The target was PTS sugar transporter subunit IIB from Actinomycetota, possibly a single domain of the protein.

Target sequence: MKIIAVCGMGIGTSVLLKMNAEKVLETLGVSAEVQAADISKAKVDGPSADIILTTPELVYQLEKMPGKIVAIDHVFDLVEIREKLSAALS

Starting nanobody (VHH), numbered sequentially along the chain: QVQLAESGGGLVQAGGSLRLSCAASGRISSFFAMGWFRQAPGKERDFVAGIIWRYGIIYYADSVKGRFTITRDNYKNTLYLQMDSLKPEDTAVYYCKGVTIDYEEGSAEEVWGQGTLVTVSS

Computed backbone of the complex, before any changes:
């Protein structure tokens, strides 16, 4: 399973989202590769991802991707990320 | 590495206010992001408020929005959490977190404070 983490604020916020997603995946017992990306890289690599973990302002640019688009409102919020990733994985 | 220490916790009646401080041992702006989290007895640690330093973007959990305010003082290397209109459900140990980014490795590291207890009585 491949997950791309992408935020509109540059690669640093994408790396923050990746770290929080990895923590959530460990808690859920799910094996997945999480890659942080900026929007340009996410558009190139997105067709190969099962889940694109993003923020609301980027959803429109990514909605045509074949994988599931998961929008996170609060990148710091592990409870939100767990709830939304669990739903996408079920 | 920069260390974090929280202070300002205590006992307060419902409807009251407290200001939490998170003091950094070095330049607080060396963090990419910082945040406040809390853990009530028997519950998991929950997000409260956070800031992305470079962009000045602030997030609040829905349960505290409008009551809590994150602020900073670069001179004192301190992050603050102003907590107003406190409720008994705000009772928790409050933690400060800082995040640094390793751009070469594409990874992040966390630094946590020791926590400060806030008790809100009815």
């Amino acid at each position: 399973m491949k997950i791309i983490a992408v935020c509109g604020m540059g690669i640093g916020t994408s790396v923050l989202l990746k770290m929080n997603a990895e923590k959530v995946l460990e808690t859920l017992g799910v094996s997945a590769e999480v890659q942080a990306a900026d929007i340009s890289k996410a558009k190139v690599d997105g067709p190969s991802a099962d889940i694109i973990l993003t923020t609301p302002e980027l959803v429109y640019q990514l909605e045509k991707m074949p994988g599931k688009i998961v929008a996170i409102d609060h990148v710091f919020d592990l409870v939100e990320i767990r709830e939304k990733l669990s739903a996408a994985l079920s | 590495q920069v260390q974090l220490a929280e202070s300002g916790g205590g006992l307060v009646q419902a409807g009251g206010s407290l200001r939490l401080s998170c003091a950094a041992s070095g330049r607080i702006s060396s963090f990419f992001a910082m945040g406040w989290f809390r853990q009530a007895p028997g519950k998991e640690r929950d997000f409260v408020a956070g800031i992305i330093w470079r962009y000045g973007i602030i997030y609040y959990a829905d349960s505290v929005k409008g009551r809590f305010t994150i602020t900073r003082d670069n001179y004192k290397n301190t992050l603050y959490l102003q907590m107003d209109s406190l409720k008994p459900e705000d009772t928790a140990v409050y933690y400060c977190k800082g995040v640094t980014i390793d751009y070469e490795e594409g990874s992040a590291e966390e630094v946590w404070g020791q926590g400060t207890l806030v008790t809100v009585s009815s």

All structures and changes in binding described here came from computation, not from experiment.

Following Ala108Phe, the nanobody was predicted to bind far more weakly than its parent, the starting sequence. Ala108, in CDR3, had rested against Met19 on a target helix, and with phenylalanine there the complex could no longer be modelled reliably. The aromatic ring was probably too large for a space that suited a methyl group.

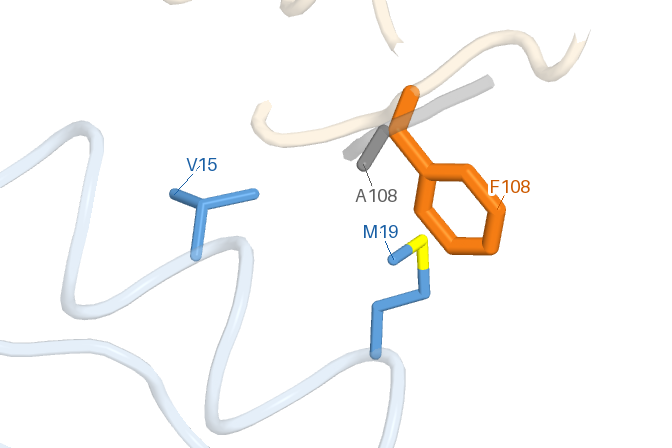
Ala108Phe beside target Val15 and Met19, with the old side chain in gray, the new one in orange and the target's residues in blue. Only one of the repeated predictions is pictured each time, with dashes for its possible hydrogen bonds; the text counts only contacts that most of the models share.

For Lys97Thr/Ala108Val, the predicted change in binding was a large decrease. Replacing Lys97 in CDR3 removed a positive charge near the target's Lys23, which might have been expected to help, yet no dependable binding arrangement emerged. Even valine may have crowded the target's Met19, although the two replacements could not be judged separately.

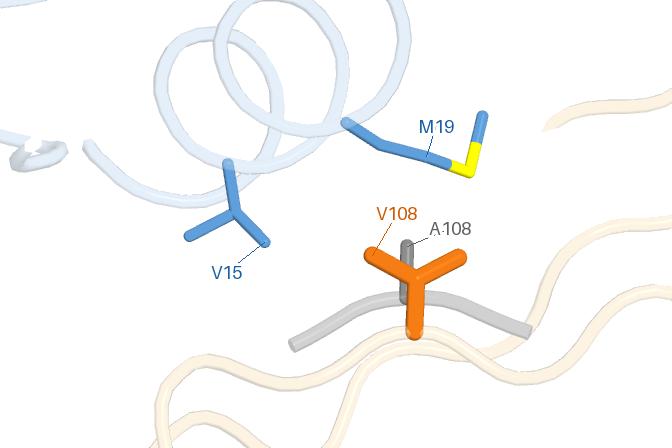
Ala108Val with target Val15 and Met19.

With Ile58Thr, the modelled complex remained about as stable as before. Neither residue at this CDR2 position made lasting contact with the target, which probably explained why a polar side chain was tolerated. The parent was kept.

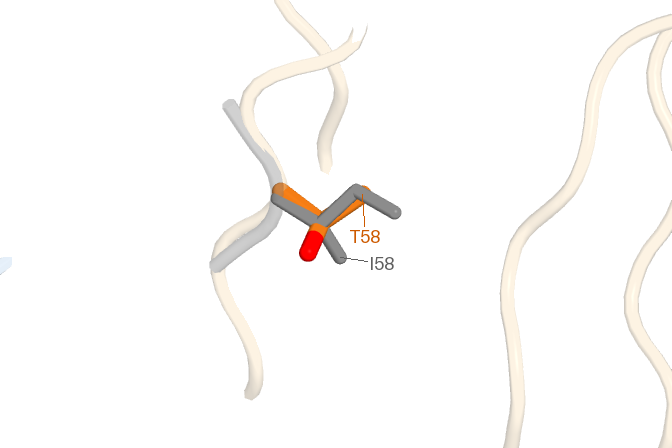
Ile58Thr, with no target residue near enough to be drawn.

After Ile51Val, the nanobody was expected to bind about as strongly as its parent, which was again kept. This CDR2 residue only grazed the target's Phe76, whether as isoleucine or as valine, so removing one carbon changed little at the interface.

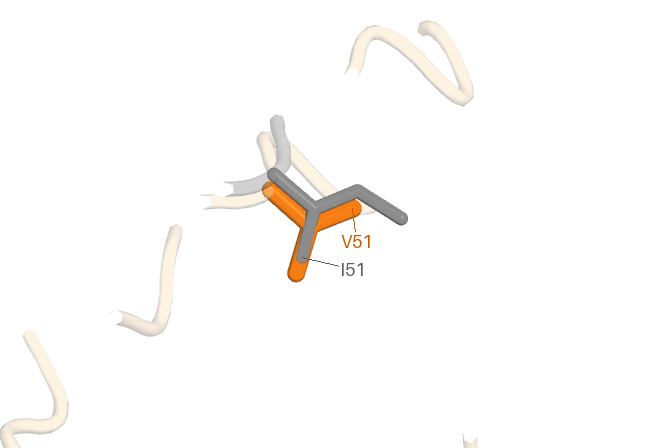
Ile51Val, with no target residue within drawing distance.

For Ile51Trp/Ile52Lys, computed binding fell sharply. Ile52, unlike its neighbour, had lain directly against the target's Thr13 and Phe76, and the new design could not be placed on the target with confidence. Lysine may have brought a charge into a largely nonpolar contact, or the bulky tryptophan may have distorted CDR2.

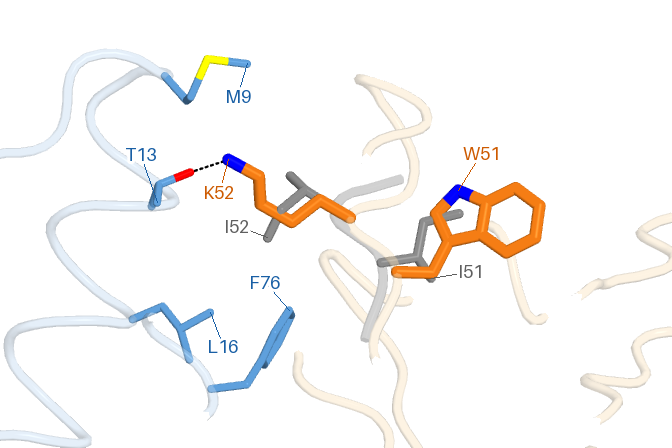
Ile51Trp and Ile52Lys with target Met9, Thr13, Leu16 and Phe76.

Owing to Ile101Ser, the complex was predicted to weaken greatly. Ile101 in CDR3 had covered Val15 on the target helix, and serine left the binding arrangement uncertain. A short, polar side chain presumably could not replace that hydrophobic cover, suggesting that the contact was an important one.

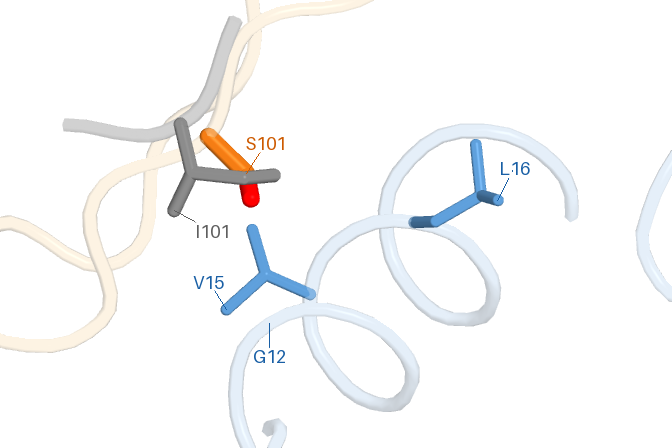
Ile101Ser with target Gly12, Val15 and Leu16.

Following Ile51Asn/Ala108Pro, the nanobody was expected to bind much more weakly, and no trustworthy model of the complex was obtained. Proline could have constrained the CDR3 backbone where alanine had met the target's Met19. Asparagine could equally have disturbed CDR2 by making a hydrophobic position polar.

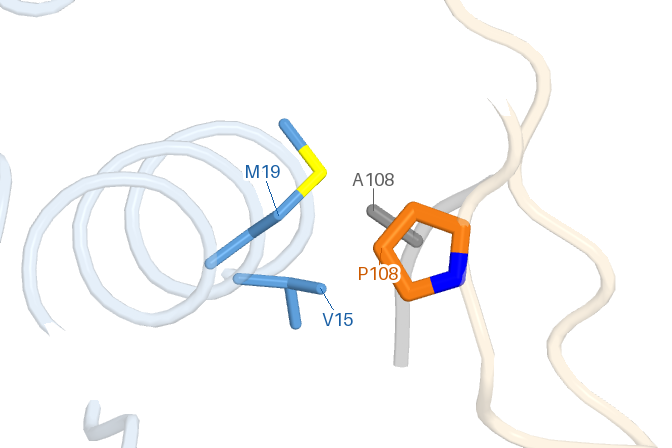
Ala108Pro with target Val15 and Met19.

For Gly106Leu, the predicted change in binding was an increase. Gly106 in CDR3 had offered only a backbone hydrogen bond to the target's Lys18. Leucine preserved that bond and added a side chain that lay against the target's Ile11 and Val15. Covering this hydrophobic surface apparently outweighed the loss of the contact between binder Ile52 and target Thr13. This design became the parent.

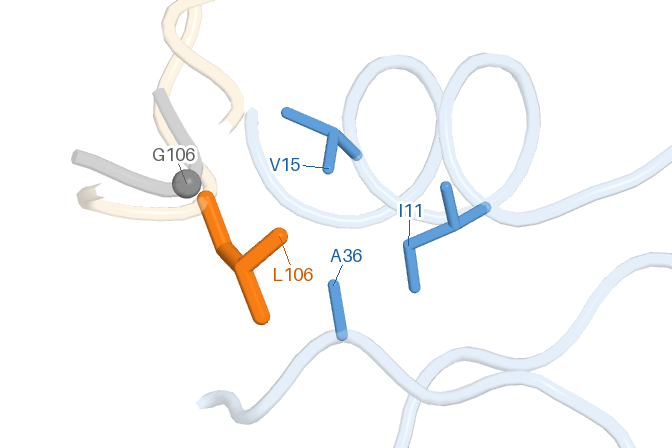
Gly106Leu with target Ile11, Val15 and Ala36.

With Leu106Gly/Ser107Glu, the modelled complex weakened. Returning to glycine kept the backbone bond but gave up the packing on target Ile11 and Val15. Glu107 formed a salt bridge with the target's Lys18, which serine had only brushed, but it also approached the like-charged Glu22 of the target. The new charge pair evidently did not make up for the lost leucine, and the parent stayed.

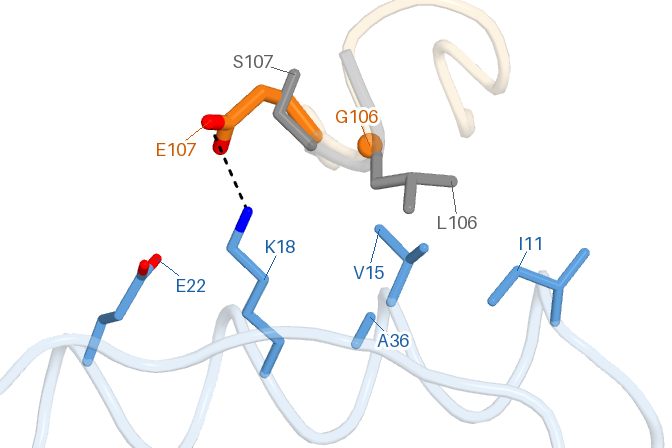
Leu106Gly and Ser107Glu with target Ile11, Val15, Lys18, Glu22 and Ala36.

After Glu110Gln, the nanobody was predicted to bind more weakly. Glu110 in CDR3 had leaned on the target's Met19 and formed a salt bridge with its Lys23, whereas glutamine made only a hydrogen bond to that lysine. Because the two side chains are nearly the same size, the result pointed to the value of the negative charge.

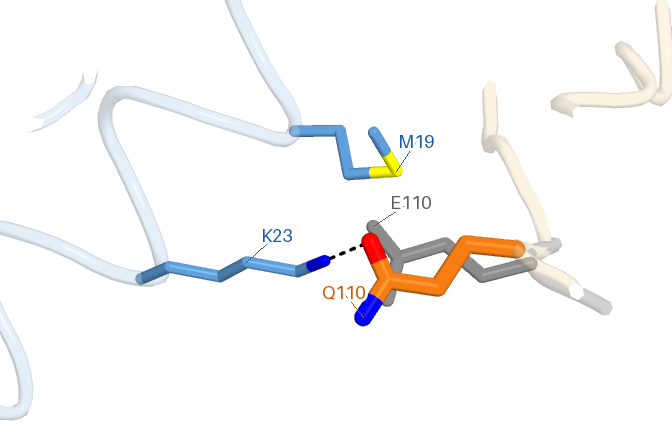
Glu110Gln with target Met19 and Lys23.

For Ile101Gly/Glu110Leu, the computed outcome was a large loss of binding, with no reliable placement on the target. Glycine removed the side chain that had covered target Val15, and leucine could not pair with target Lys23. Both losses agreed with the earlier single replacements, though their shares here were unknown.

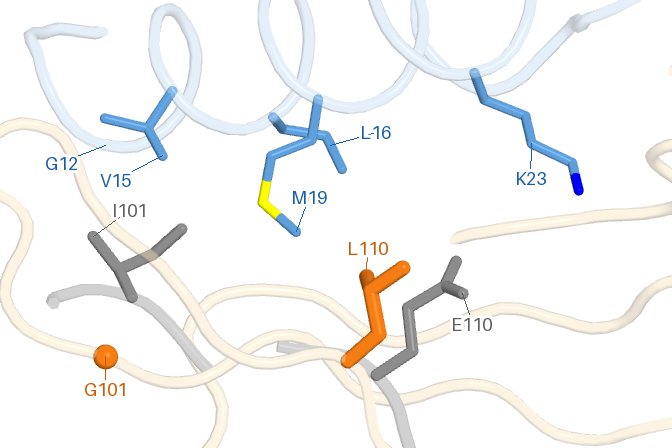
Ile101Gly and Glu110Leu with target Gly12, Val15, Leu16, Met19 and Lys23.

With Tyr59Phe, the predicted stability of the complex was essentially unchanged. Tyr59 in CDR2 had lain along the target loop formed by His74, Val75 and Phe76, and phenylalanine kept the contacts with His74 and Phe76. The ring therefore seemed to matter more than the hydroxyl. The parent retained its tyrosine.

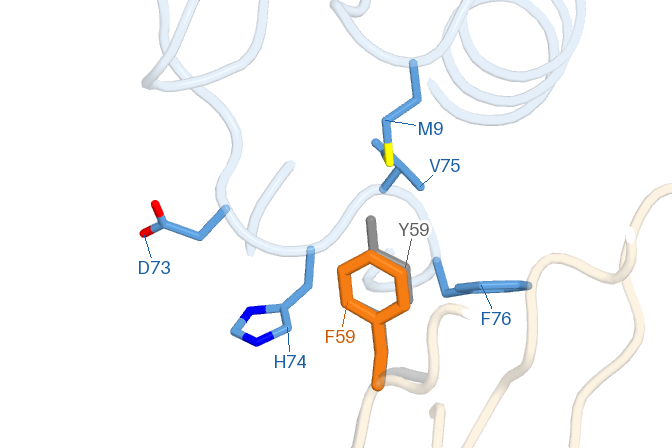
Tyr59Phe with target Met9, Asp73, His74, Val75 and Phe76.

Following Phe32His/Glu109Ser, the nanobody was predicted to bind more strongly. Phe32 in CDR1 had sat against the target's Gly12 and Thr13. Histidine kept this fit while adding hydrogen bonds to both the backbone and the side chain of Thr13, and binder Ile101 gained a contact with target Gly12. Position 109 in CDR3 had no persistent contact before or after. The polar ring was thus the likelier source of the gain, although it was not tested alone. Both replacements passed into the new parent.

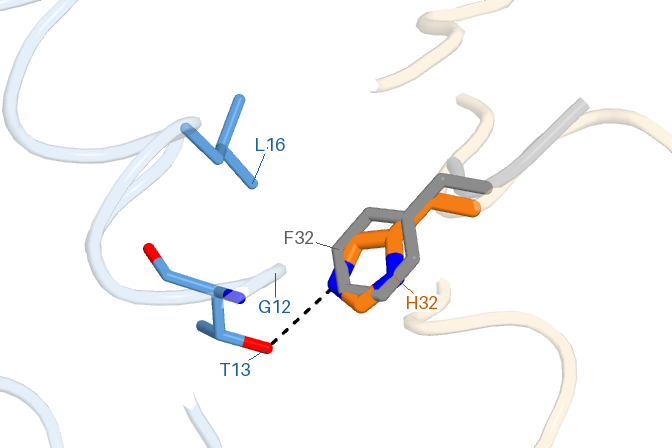
Phe32His with target Gly12, Thr13 and Leu16.

For Ile57Val/Ala108Ile, the expected change in binding was a large decrease. Valine in CDR2 still met the target's Met9, and Ile108 reached target Val15 and Leu16 in addition to Met19. However, binder Val99 lost its contact with Met19, and Leu106 lost its backbone bond to target Lys18. The larger residue at 108 may have pushed CDR3 out of position, gaining contacts at its neighbours' expense.

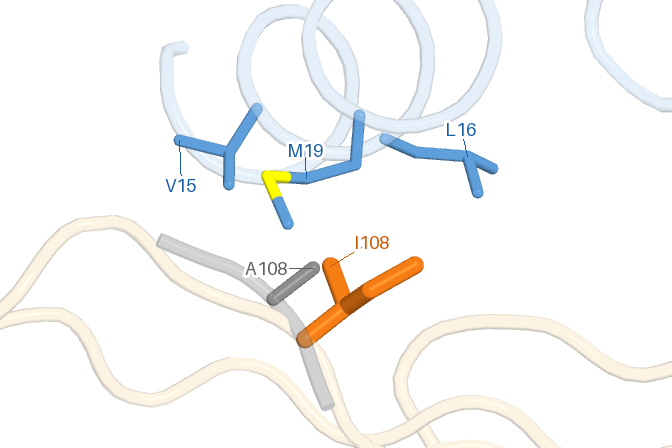
Ala108Ile with target Val15, Leu16 and Met19.

Owing to Ile57Arg/Ser107Thr, the complex was predicted to strengthen. Arg57 lay against the target's Met9 as isoleucine had, presumably through the nonpolar part of its side chain, and binder Ile52 now reached Met9 too. Thr107, like serine, skimmed target Val15, and it also lightly touched Lys18. These small shifts did not clearly explain the gain or assign it to either replacement. The design became the parent.

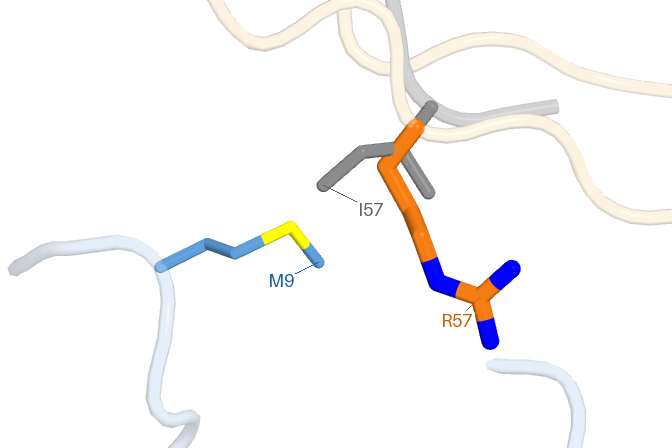
Ile57Arg with target Met9.

After Tyr55Val/Glu110Lys, the nanobody was expected to bind more weakly. Tyr55 in CDR2 had reached the target's Met9, but the shorter valine made no lasting contact. Lys110 lost both the packing on target Met19 and the salt bridge to Lys23, which would now repel it. In the framework, Phe37 and Phe47 also parted from target Phe76 and His74, respectively. Either replacement could have contributed.

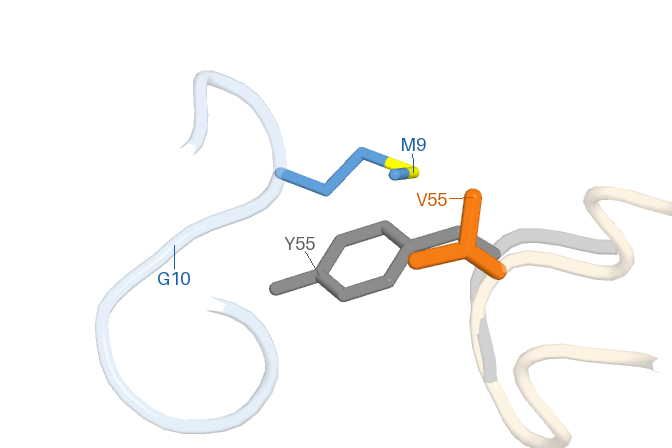
Tyr55Val with target Met9 and Gly10.

For Gly50Phe/Tyr55Arg, predicted binding dropped steeply. Arg55 maintained contact with the target's Met9, and Phe50 in CDR2 pressed against target Val75 and Phe76, where glycine had scarcely reached Phe76. Yet binder Tyr59 lost both of those residues, Tyr60 lost its backbone hydrogen bond to target His74, and framework Asp46 came near the like-charged Asp77 of the target. The added ring may have displaced a well-fitted surface, though its effect was not isolated.

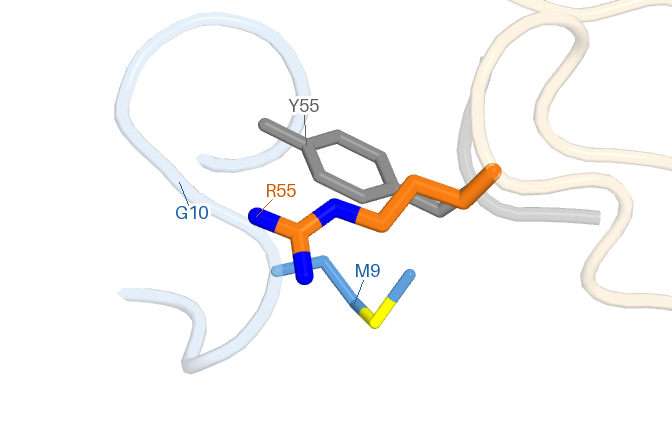
Tyr55Arg with target Met9 and Gly10.

With Ile52Thr/Glu105Ser, the computed complex became weaker. Threonine stayed against the target's Phe76 but lost the contact that isoleucine had made with Met9. Position 105 in CDR3 was only marginally in touch with target Lys18 in either form. Reduced hydrophobic cover at 52 was a plausible cause, although removing a negative charge near that lysine may also have mattered.

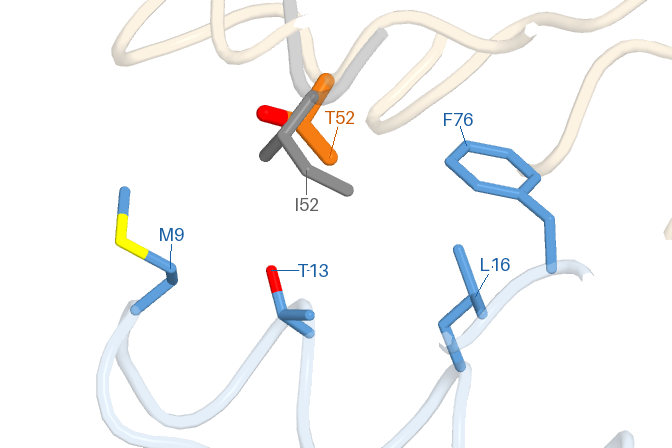
Ile52Thr with target Met9, Thr13, Leu16 and Phe76.

Following His32Arg, the nanobody was predicted to bind far more weakly. Arginine made hydrogen bonds to the target's Thr13 and to the backbone of its Met9, but lost the packing on Gly12 and Thr13 and the bond to the Thr13 backbone. Since phenylalanine had also fitted here, the site appeared to need a compact ring, for which hydrogen bonds from a long, charged side chain were no substitute.

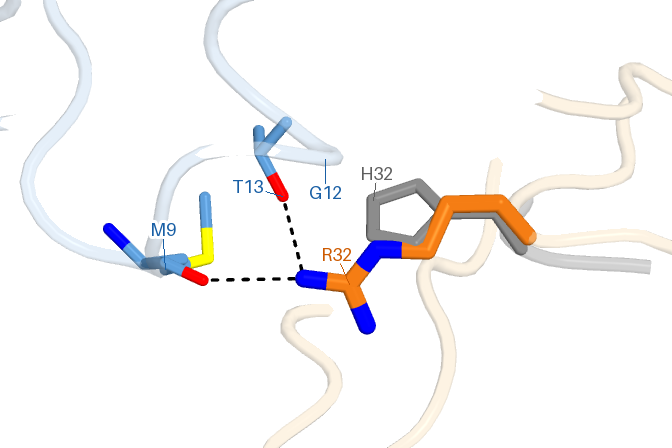
His32Arg with target Met9, Gly12 and Thr13.

The best design overall carried Phe32His/Ile57Arg/Gly106Leu/Ser107Thr/Glu109Ser. Its interface was modelled with confidence, and it was predicted to bind far better than the starting nanobody.

Final sequence: QVQLAESGGGLVQAGGSLRLSCAASGRISSFHAMGWFRQAPGKERDFVAGIIWRYGRIYYADSVKGRFTITRDNYKNTLYLQMDSLKPEDTAVYYCKGVTIDYEELTASEVWGQGTLVTVSS

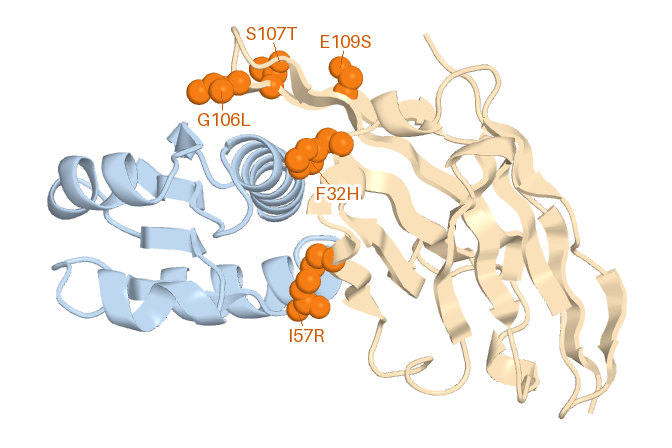
The whole final complex, with the target in pale blue, the binder in pale orange and the side chains that differ from the start as orange spheres.

Taken together, the predictions favored a binder that covered the target helix around Val15, Leu16 and Met19 with closely fitted aliphatic side chains: Val99, Ile101, Leu106 and a small Ala108. Polar partners were favored alongside them, namely a histidine ring at 32 for target Gly12 and Thr13, a backbone bond from 106 to target Lys18, and a negative charge at 110 for target Lys23. On the target's loops, Met9 was enclosed by binder Ile52, Tyr55, Arg57 and Tyr59, and Phe76 by Ala33, Phe37, Phe47, Ile52 and Tyr59, with either tyrosine or phenylalanine serving at 59. The models also retained the backbone bond from binder Tyr60 to target His74 and the salt bridge from binder Glu44 to target Arg82, though neither binder residue was varied.

The predictions argued against shrinking Ile101, removing the charge at 110, placing arginine at 32 or enlarging Ala108. Less certainly, because other replacements accompanied them, they also disfavored bulk at 50 and polar residues at 52. Added size was favored where it covered open hydrophobic surface, as at 106, and disfavored where it appeared to displace existing contacts.